# Mutating an antibody Fv against an Anaerolineae response regulator

The target was a response regulator transcription factor from an Anaerolineae bacterium, possibly a single domain of the full protein. Its site was largely helical, with a short stretch of loop, and mixed charged side chains with hydrophobic ones.

Target sequence: MSRARRWSEEVEKLWLNLTERERTAAKALANGLENKAIATAMVVNLRTTETHVSKILDKLCVDSRLQAALWVRDHLPESWWR

Starting antibody Fv: VH: QVQLVQSGAEVKKPGSSVKVSCKASGGIISLLLISWVRQAPGQGLEWMGWIKQILGKTNYAQKFQGRVIITADESSNTAYMELNSLKSEDTAVYYCAKPMAFRYHPGDDDDDDDKPIWGQGTMVTVSS VL: DIVLTQTPLSLPVSLGDQASISCRSSQSLLSSDGNTYLHWYLQKPGQSPKLLIYKVSNRYSGVPDRFSGSGSGTDFTLKISRVEAEDLGVYFCSQTNPSRRWTFGAGTKLELK

The predicted pose of the binder on its target:
């Protein structure tokens, strides 16, 4: 928690615009899980996991899963994703 | 379901400006990526720019940089496109659209944010 | 920005004909994720454009199977196996990239002879 974070109404709206499954996958990204591990943890197939990751990237307007993971770590309370 | 309803047709003089509105229903405008696309009579589609207000981001096509301003107002749930220094060549139908999500893939639970939606179009005529 | 070049610009047909429309991009549309974000729209007279085909070859919901798309890299084709009256209009290829810059081909008008 050495880095300043800003939880705001805008960040909350963006986070809640993800579906429940997408939020679960986004938290897994923030913990460094690869798609196979995400699929296992969520009890879904790999294609479904890829779809969730793609929707997260589009909704956050980021270009990579690393950027999505950093967005979660930078903007959400640590207790929500750890 | 998201719907986009645009303001009515306008007749403008050269050198003036136009501001077209695009009101969202069934969705929150600030969370959507809203693109503006125009089509001159008998011509193709021409992308002008987009806004995603919640991220504080806009992106403009090079051709329109400096002449177009795209904004959104969360309180009225409305996006706007303003085009300045109008010329006769700017006579066109102007559309707002929520484009298909970049990485769209159909699933059992497609949400409204993934699907493409177009407004009905707004005719802007620039004449003396 | 990416340029999409469609040919032909006008395609006169009789009902029941096969139609074929080409789209060529100024650079490869293959994304780093292995997908190609090349799409096809139909604009019927007096209407806004409607999505037909996404990611080269996938039919959008409700699109008849007489429509098919193919291609890779820089060369793409839309085919209509048997043209019906409701297929008349202007067809656009289109692309989006990671920065969501949206570009369109000039259009191909499918019209009766």
């Amino acid at each position: 928690m050495s880095r300043a974070r800003r939880w705001s109404e805008e960040v909350e709206k963006l986070w809640l615009n993800l579906t429940e499954r997408e939020r679960t996958a986004a938290k897994a990204l923030a913990n460094g899980l690869e798609n196979k591990a995400i699929a296992t943890a969520m009890v879904v197939n790999l294609r479904t996991t890829e779809t969730h990751v793609s929707k997260i990237l589009d909704k956050l307007c980021v270009d990579s899963r690393l950027q999505a993971a950093l967005w979660v770590r930078d903007h959400l309370p640590e207790s929500w994703w750890r | 379901q998201v719907q986009l309803v645009q303001s009515g047709a306008e007749v403008k003089k050269p050198g003036s400006s136009v501001k077209v509105s695009c009101k969202a229903s069934g969705g929150i405008i600030s969370l959507l990526l809203i693109s503006w696309v125009r089509q001159a009579p008998g011509q193709g589609l021409e992308w002008m720019g987009w806004i995603k207000q919640i991220l504080g981001k806009t992106n403009y096509a090079q051709k329109f940089q400096g002449r177009v301003i795209i904004t959104a107002d969360e309180s009225s749930n409305t996006a706007y496109m303003e085009l300045n220094s109008l010329k006769s060549e700017d006579t066109a139908v102007y559309y707002c659209a929520k484009p298909m999500a970049f990485r769209y893939h159909p699933g059992d639970d497609d949400d409204d944010d993934d699907k493409p939606i177009w407004g009905q179009g707004t005719m802007v005529t620039v004449s003396s | 920005d990416i340029v999409l070049t469609q040919t032909p610009l006008s395609l006169p047909v009789s009902l029941g004909d096969q139609a074929s429309i080409s789209c060529r991009s100024s650079q490869s549309l293959l994304s780093s994720d292995g997908n190609t974000y090349l799409h096809w729209y139909l604009q019927k007279p007096g209407q806004s454009p409607k999505l037909l085909i996404y990611k080269v070859s996938n039919r959008y919901s409700g699109v008849p199977d007489r429509f098919s798309g193919s291609g890779s890299g820089t060369d793409f084709t839309l085919k209509i196996s048997r043209v019906e009256a409701e297929d008349l209009g202007v067809y656009f290829c289109s692309q989006t990239n990671p920065s969501r810059r949206w570009t369109f081909g000039a259009g191909t008008k499918l019209e009766l002879k």

Residues are numbered sequentially along each chain, not by an antibody convention. All structures and outcomes were computed, so every statement about binding is a prediction and not a measurement. Each trial mutated the best design so far, called the reference, and was compared with it. The starting design, which could not be placed confidently on the target, was the first reference.

## Trial 1: heavy-chain Ser30→Val

Ser30→Val, in CDR-H1, improved the modelled interface and was carried forward. The Fv now took up a confident pose, yet the valine made no consistent contact with the target. Its contacts do not explain the gain, which may have come indirectly through the shape of the loop.

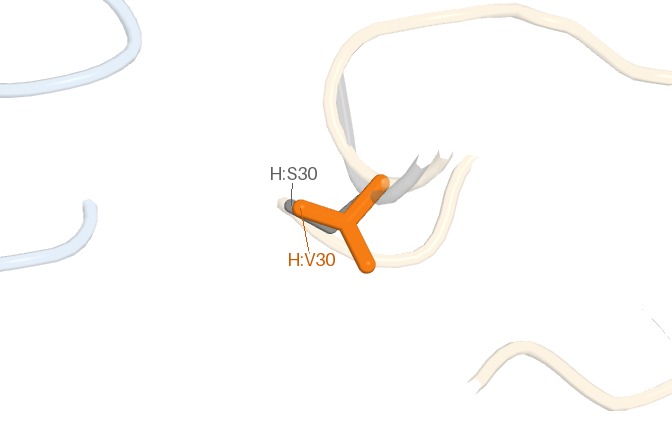
Heavy-chain Ser30→Val, with no target residue near enough to draw; close-ups show the old side chain in gray, the new one in orange and target residues in blue. Dashes in these pictures mark polar contacts in a single prediction; the text goes by what most predictions agree on, which may be fewer bonds.

## Trial 2: heavy-chain Leu33→Arg/Pro106→Leu/Asp108→Ser and light-chain Pro98→Asp

With heavy-chain Leu33→Arg/Pro106→Leu/Asp108→Ser and light-chain Pro98→Asp, the modelled interface deteriorated sharply, and the set was discarded. In the reference, Leu33 (CDR-H1) had grazed target Cys61, Pro106 (CDR-H3) had grazed target Arg47, and Asp108 had no regular partner. Pro98 (CDR-L3) had rested against target Asp63, so an aspartate there may have been repelled. The variant had no reliable pose, however, and no single mutation could be blamed.

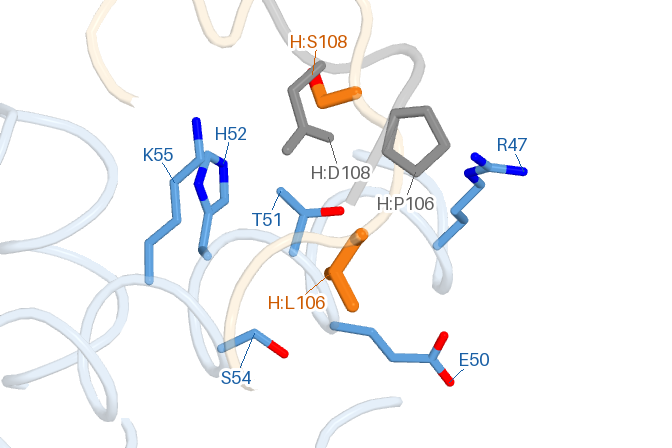
Heavy-chain Pro106→Leu/Asp108→Ser, laid onto the reference pose, with target Arg47, Glu50, Thr51, His52, Ser54 and Lys55.

## Trial 3: heavy-chain Phe102→Lys

Phe102→Lys, in CDR-H3, caused a large deterioration of the modelled interface and was not kept. The phenylalanine had only brushed target Asp58. A lysine might seem a natural partner for that acid, but the Fv lost its defined placement, a result that so light a contact does not explain.

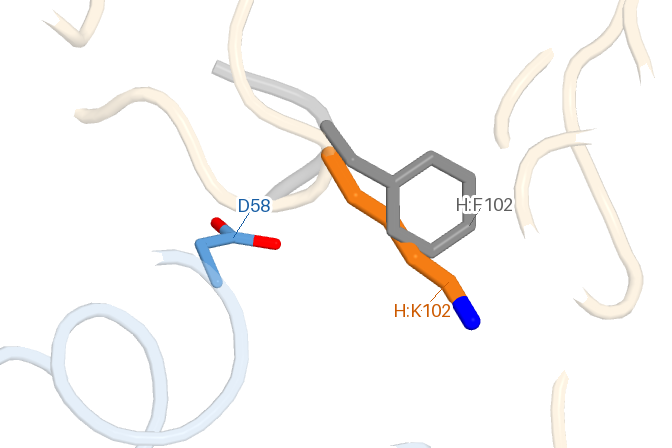
Heavy-chain Phe102→Lys beside target Asp58.

## Trial 4: light-chain Pro98→Asn

Pro98→Asn left the modelled interface essentially unchanged, and the reference stood. The asparagine lay against target Asp63 as the proline had, while heavy-chain His105 gained a hydrogen bond to target Thr51. The proline ring was apparently dispensable when a neutral polar side chain replaced it.

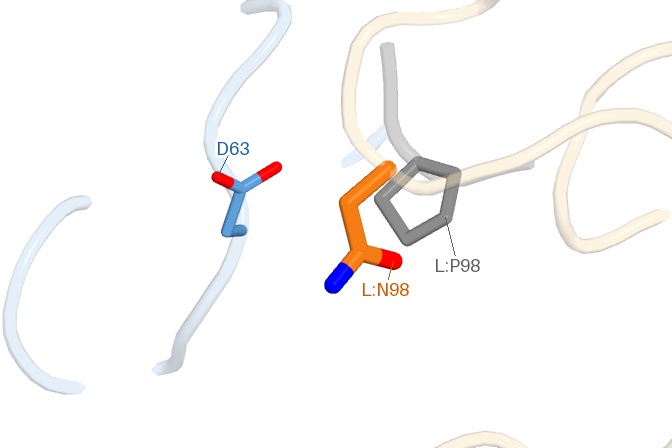
Light-chain Pro98→Asn beside target Asp63.

## Trial 5: heavy-chain Lys52→Leu

The modelled interface deteriorated with Lys52→Leu, in CDR-H2, so the lysine was retained. It had hydrogen-bonded to the backbone of target Lys59 and packed against target Cys61. Leucine offers a hydrocarbon surface but no side-chain hydrogen-bond donor, which may be why no dependable pose was found.

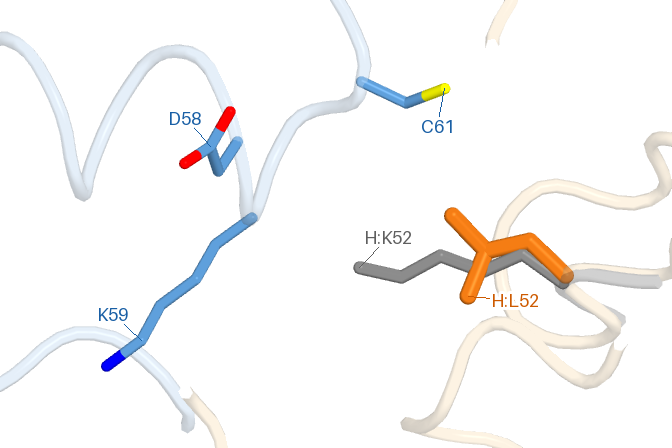
Heavy-chain Lys52→Leu with target Asp58, Lys59 and Cys61.

## Trial 6: heavy-chain Lys52→Glu

Lys52→Glu made the modelled interface deteriorate severely and was rejected. The pose was again uncertain. Like leucine, glutamate could not donate the bond to the backbone of target Lys59, and it also put a negative charge near target Asp58. Both results suggested that this position needed a donor, probably a positively charged one.

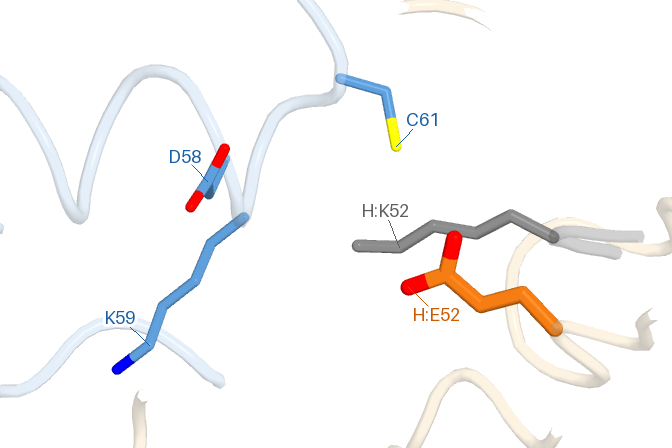
Heavy-chain Lys52→Glu with target Asp58, Lys59 and Cys61.

## Trial 7: heavy-chain Ile28→Asp

Ile28→Asp, in CDR-H1, improved the modelled interface, and this variant became the reference. The isoleucine had made no lasting contact, whereas the aspartate formed a salt bridge with target Lys13. The gain plausibly came from exchanging an idle hydrophobic side chain for a complementary charge.

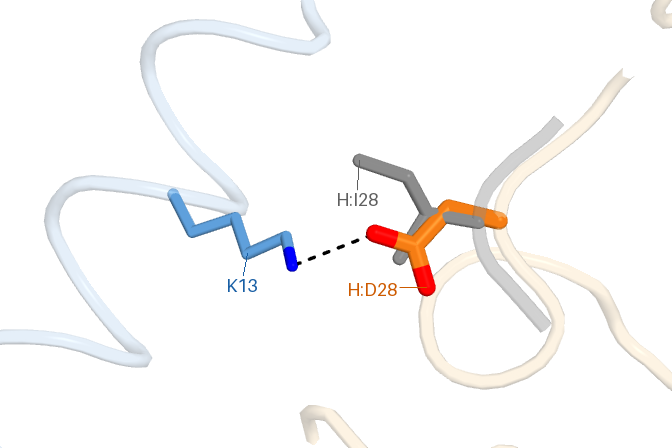
Heavy-chain Ile28→Asp beside target Lys13.

## Trial 8: heavy-chain Phe102→Lys

Repeated on the reference containing Asp28, Phe102→Lys made little difference to the modelled interface and was not adopted. The lysine skimmed target Asp58 just as the phenylalanine had. The mutation that had cost the pose in trial 3 was now tolerated, perhaps because the salt bridge from Asp28 helped hold the Fv in place.

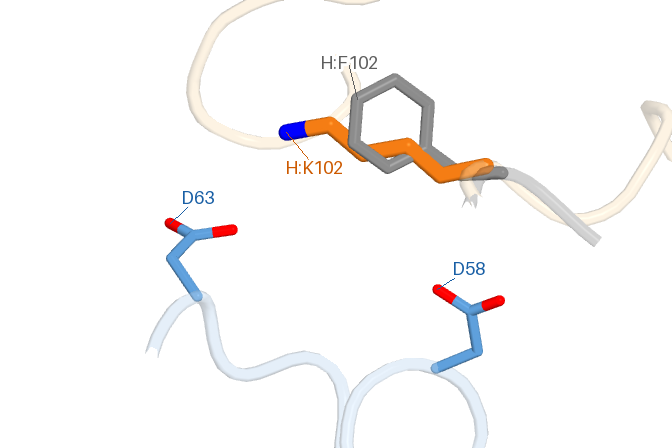
Heavy-chain Phe102→Lys with target Asp58 and Asp63.

## Trial 9: heavy-chain Asp28→Arg

A steep deterioration of the modelled interface followed Asp28→Arg, and the aspartate stayed. The salt bridge to target Lys13 was no longer possible, and the Fv could not be placed with confidence. An acid here had outperformed isoleucine, while a base fared far worse than the acid, an order consistent with attraction to and repulsion from that lysine.

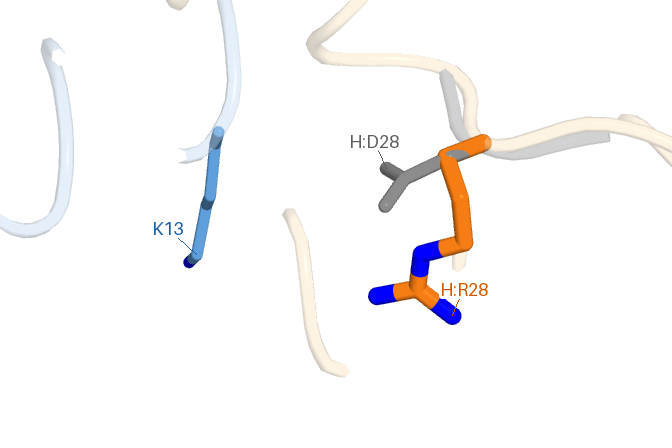
Heavy-chain Asp28→Arg beside target Lys13.

## Trial 10: heavy-chain Ala101→Pro

Ala101→Pro, in CDR-H3, left the modelled interface much as it was, so the reference was unchanged. Both residues packed against target Asp58, and heavy-chain His105 additionally settled against target Ser54. The loop accommodated proline's restricted backbone, though without evident benefit in this background.

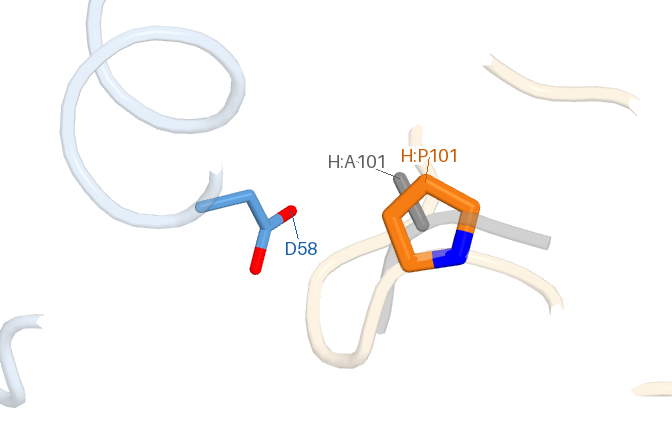
Heavy-chain Ala101→Pro beside target Asp58.

## Trial 11: heavy-chain Leu55→Asp/Tyr104→Asn/Asp111→Asn/Asp113→Asn

Under Leu55→Asp/Tyr104→Asn/Asp111→Asn/Asp113→Asn the modelled interface deteriorated greatly, and none of these mutations was kept. Leu55 (CDR-H2) had packed against target Leu14, Leu60 and Cys61. In CDR-H3, Tyr104 and Asp113 had lightly touched target Asp58 and Lys59, respectively, and Asp111 had sat near the like charge of target Glu22. Whatever relief neutralizing Asp111 offered, no credible pose remained. Placing aspartate on a hydrophobic patch was a likely cause, but the trial did not isolate it.

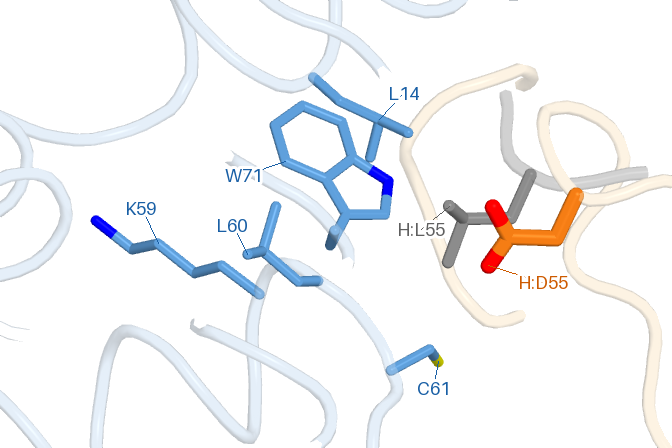
Heavy-chain Leu55→Asp with target Leu14, Lys59, Leu60, Cys61 and Trp71.

## Trial 12: heavy-chain Leu55→Pro

The modelled interface held about level with Leu55→Pro, and leucine remained in the reference. Proline kept the packing with target Leu14 and Cys61 but not Leu60. Heavy-chain Trp50 and Lys57 came to rest on Cys61, while heavy-chain Asp28 lost its salt bridge to target Lys13. These shifts may have offset one another, with the nonpolar ring covering enough of the patch.

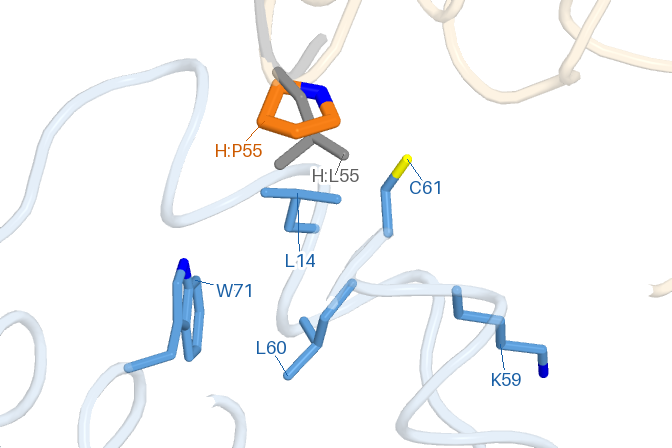
Heavy-chain Leu55→Pro with target Leu14, Lys59, Leu60, Cys61 and Trp71.

## Trial 13: heavy-chain Gln53→His/Phe102→Lys/Arg103→His and light-chain Pro98→Ser

Heavy-chain Gln53→His/Phe102→Lys/Arg103→His and light-chain Pro98→Ser together improved the modelled interface, and all were carried forward. Where Phe102 had brushed target Asp58, Lys102 formed a salt bridge with target Asp63. His103 preserved the arginine's packing on target Ser54, Leu57 and Asp58 and its backbone hydrogen bond to Asp58, but traded the salt bridge to that acid for a hydrogen bond.

Position 53, in CDR-H2, had no stable contact before or after. Light-chain Ser98 just reached target Asp63, which the proline had not consistently touched in this reference, and light-chain Arg100 gained a hydrogen bond to the backbone of target Cys61. Fuller engagement of this target loop may explain the improvement, although credit belonged only to the combination.

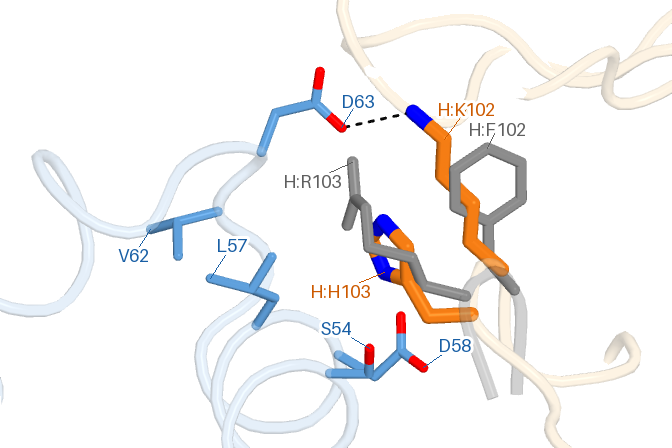
Heavy-chain Phe102→Lys/Arg103→His with target Ser54, Leu57, Asp58, Val62 and Asp63.

## Trial 14: heavy-chain Ala101→Pro

On this reference, Ala101→Pro improved the modelled interface and was adopted. Proline packed against target Asp58 as alanine had. Elsewhere in the heavy chain, Trp50 gained packing on target Cys61, Leu55 lost it, and His103 gave up its side-chain hydrogen bond to Asp58. These exchanges do not clearly account for the gain. Since the same mutation had been neutral in trial 10, proline's stiffness may have helped only alongside the mutations of trial 13.

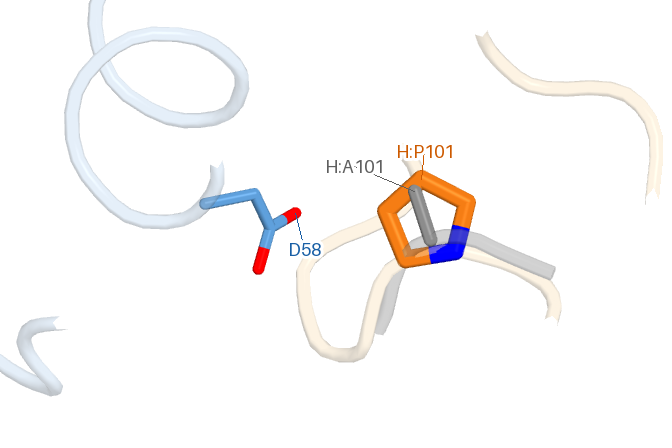
Heavy-chain Ala101→Pro next to target Asp58.

## Trial 15: heavy-chain Gly56→Ser

Gly56→Ser, in CDR-H2, had no appreciable effect on the modelled interface and was set aside. Neither residue engaged the target consistently. Heavy-chain Asp108 gained a salt bridge with target Lys55, but this brought no overall advantage.

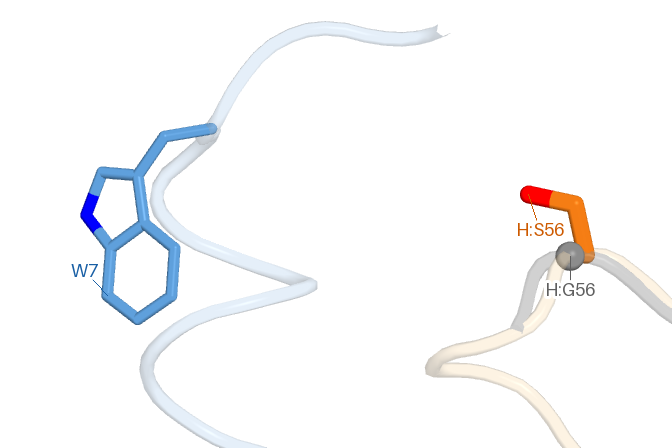
Heavy-chain Gly56→Ser near target Trp7.

## Trial 16: light-chain Ser98→Gly

With Ser98→Gly the modelled interface deteriorated, and serine was retained. Both residues made only glancing contact with target Asp63. Heavy-chain His103 lost a hydrogen bond to that acid, although light-chain Arg100 gained a salt bridge to it and heavy-chain Leu55 regained packing on target Cys61. The mixed contacts give no clear explanation. As proline, asparagine and serine had all been accommodated here, glycine may have left CDR-L3 too flexible.

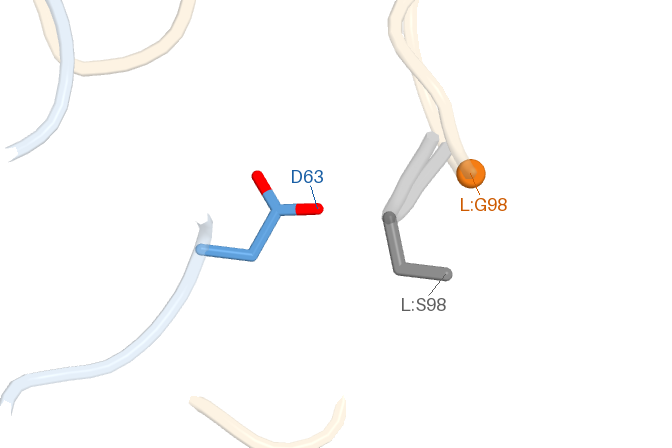
Light-chain Ser98→Gly beside target Asp63.

## Trial 17: heavy-chain Gly56→Trp

Gly56→Trp neither improved nor weakened the modelled interface appreciably, and glycine stayed. The tryptophan packed against target Glu10, where glycine had lacked any regular contact. With small and bulky replacements both neutral, this position probably lay at the rim of the site, where extra contact was worth little.

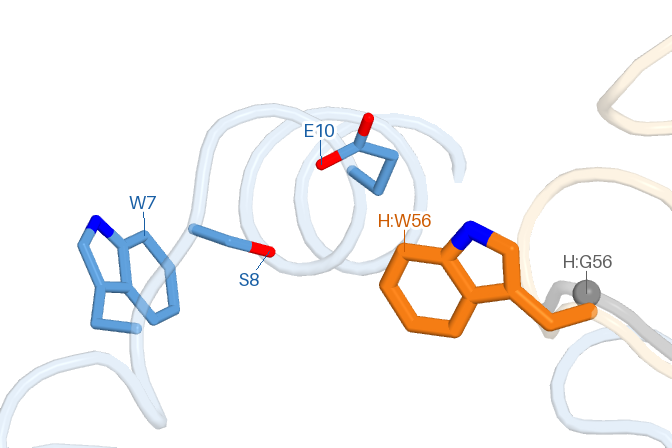
Heavy-chain Gly56→Trp with target Trp7, Ser8 and Glu10.

## Trial 18: heavy-chain Leu55→Gly

Leu55→Gly brought a large deterioration in the modelled interface and was rejected. The leucine had packed against target Leu14 and Leu60, and without it the Fv found no settled pose. Given that proline had been tolerated, the position seemed to require nonpolar bulk more than leucine itself, although glycine may also have loosened the loop.

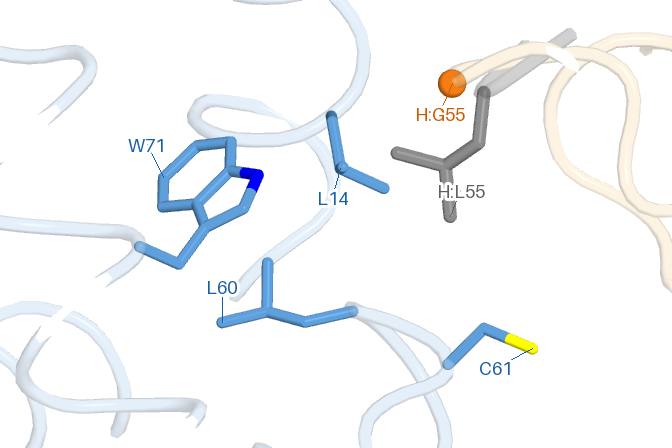
Heavy-chain Leu55→Gly with target Leu14, Leu60, Cys61 and Trp71.

## The resulting design

The best design was that of trial 14, carrying heavy-chain Ile28→Asp/Ser30→Val/Gln53→His/Ala101→Pro/Phe102→Lys/Arg103→His and light-chain Pro98→Ser. Its modelled interface was confidently placed and greatly improved over the start.

Final antibody Fv: VH: QVQLVQSGAEVKKPGSSVKVSCKASGGDIVLLLISWVRQAPGQGLEWMGWIKHILGKTNYAQKFQGRVIITADESSNTAYMELNSLKSEDTAVYYCAKPMPKHYHPGDDDDDDDKPIWGQGTMVTVSS VL: DIVLTQTPLSLPVSLGDQASISCRSSQSLLSSDGNTYLHWYLQKPGQSPKLLIYKVSNRYSGVPDRFSGSGSGTDFTLKISRVEAEDLGVYFCSQTNSSRRWTFGAGTKLELK

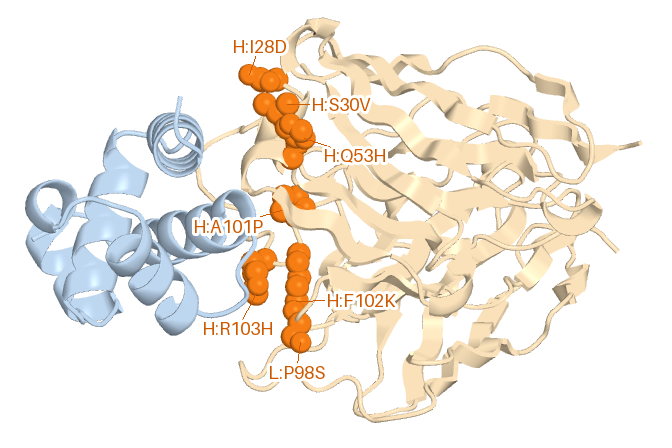
The whole final complex, with the target in pale blue, the binder in pale orange and side chains that differ from the start as orange spheres.

## What the predictions favored against this target

Near target Lys13, the predictions favored acidic side chains. Heavy-chain Asp28 formed a salt bridge with it, as did heavy-chain framework Glu74. The neighbouring hydrophobic patch called for nonpolar cover: heavy-chain Leu31, Ile54 and Leu55 all packed on target Leu14, with Leu55 also reaching Leu60, and heavy-chain Trp50 covered target Cys61.

Around target Asp58 and the following loop, they favored hydrogen-bond donors and positive charge. Heavy-chain Lys52 bonded to the backbone of target Lys59, while heavy-chain Lys102 and His103 held Asp58 through their backbones and target Asp63 through their side chains. Heavy-chain Pro101 packed on Asp58. Light-chain Arg100 paired with the same acid and bonded to the backbone of target Leu57, Cys61 and Val62.

Further along CDR-H3, His105 packed on target Glu50 and hydrogen-bonded to Thr51, Pro106 bonded through its backbone to target Arg47, and Asp111 and Asp114 paired with target Lys55. These contacts, like several of those above, were not tested individually.

The predictions disfavored a positive charge at heavy-chain position 28, loss of the donor at heavy-chain 52, and glycine at heavy-chain 55 or light-chain 98. Added bulk at heavy-chain 56 gained nothing. They favored Val30 despite its lack of steady contact, and Pro101 and Lys102 only in the right company, so a mutation's predicted value depended on the design that received it.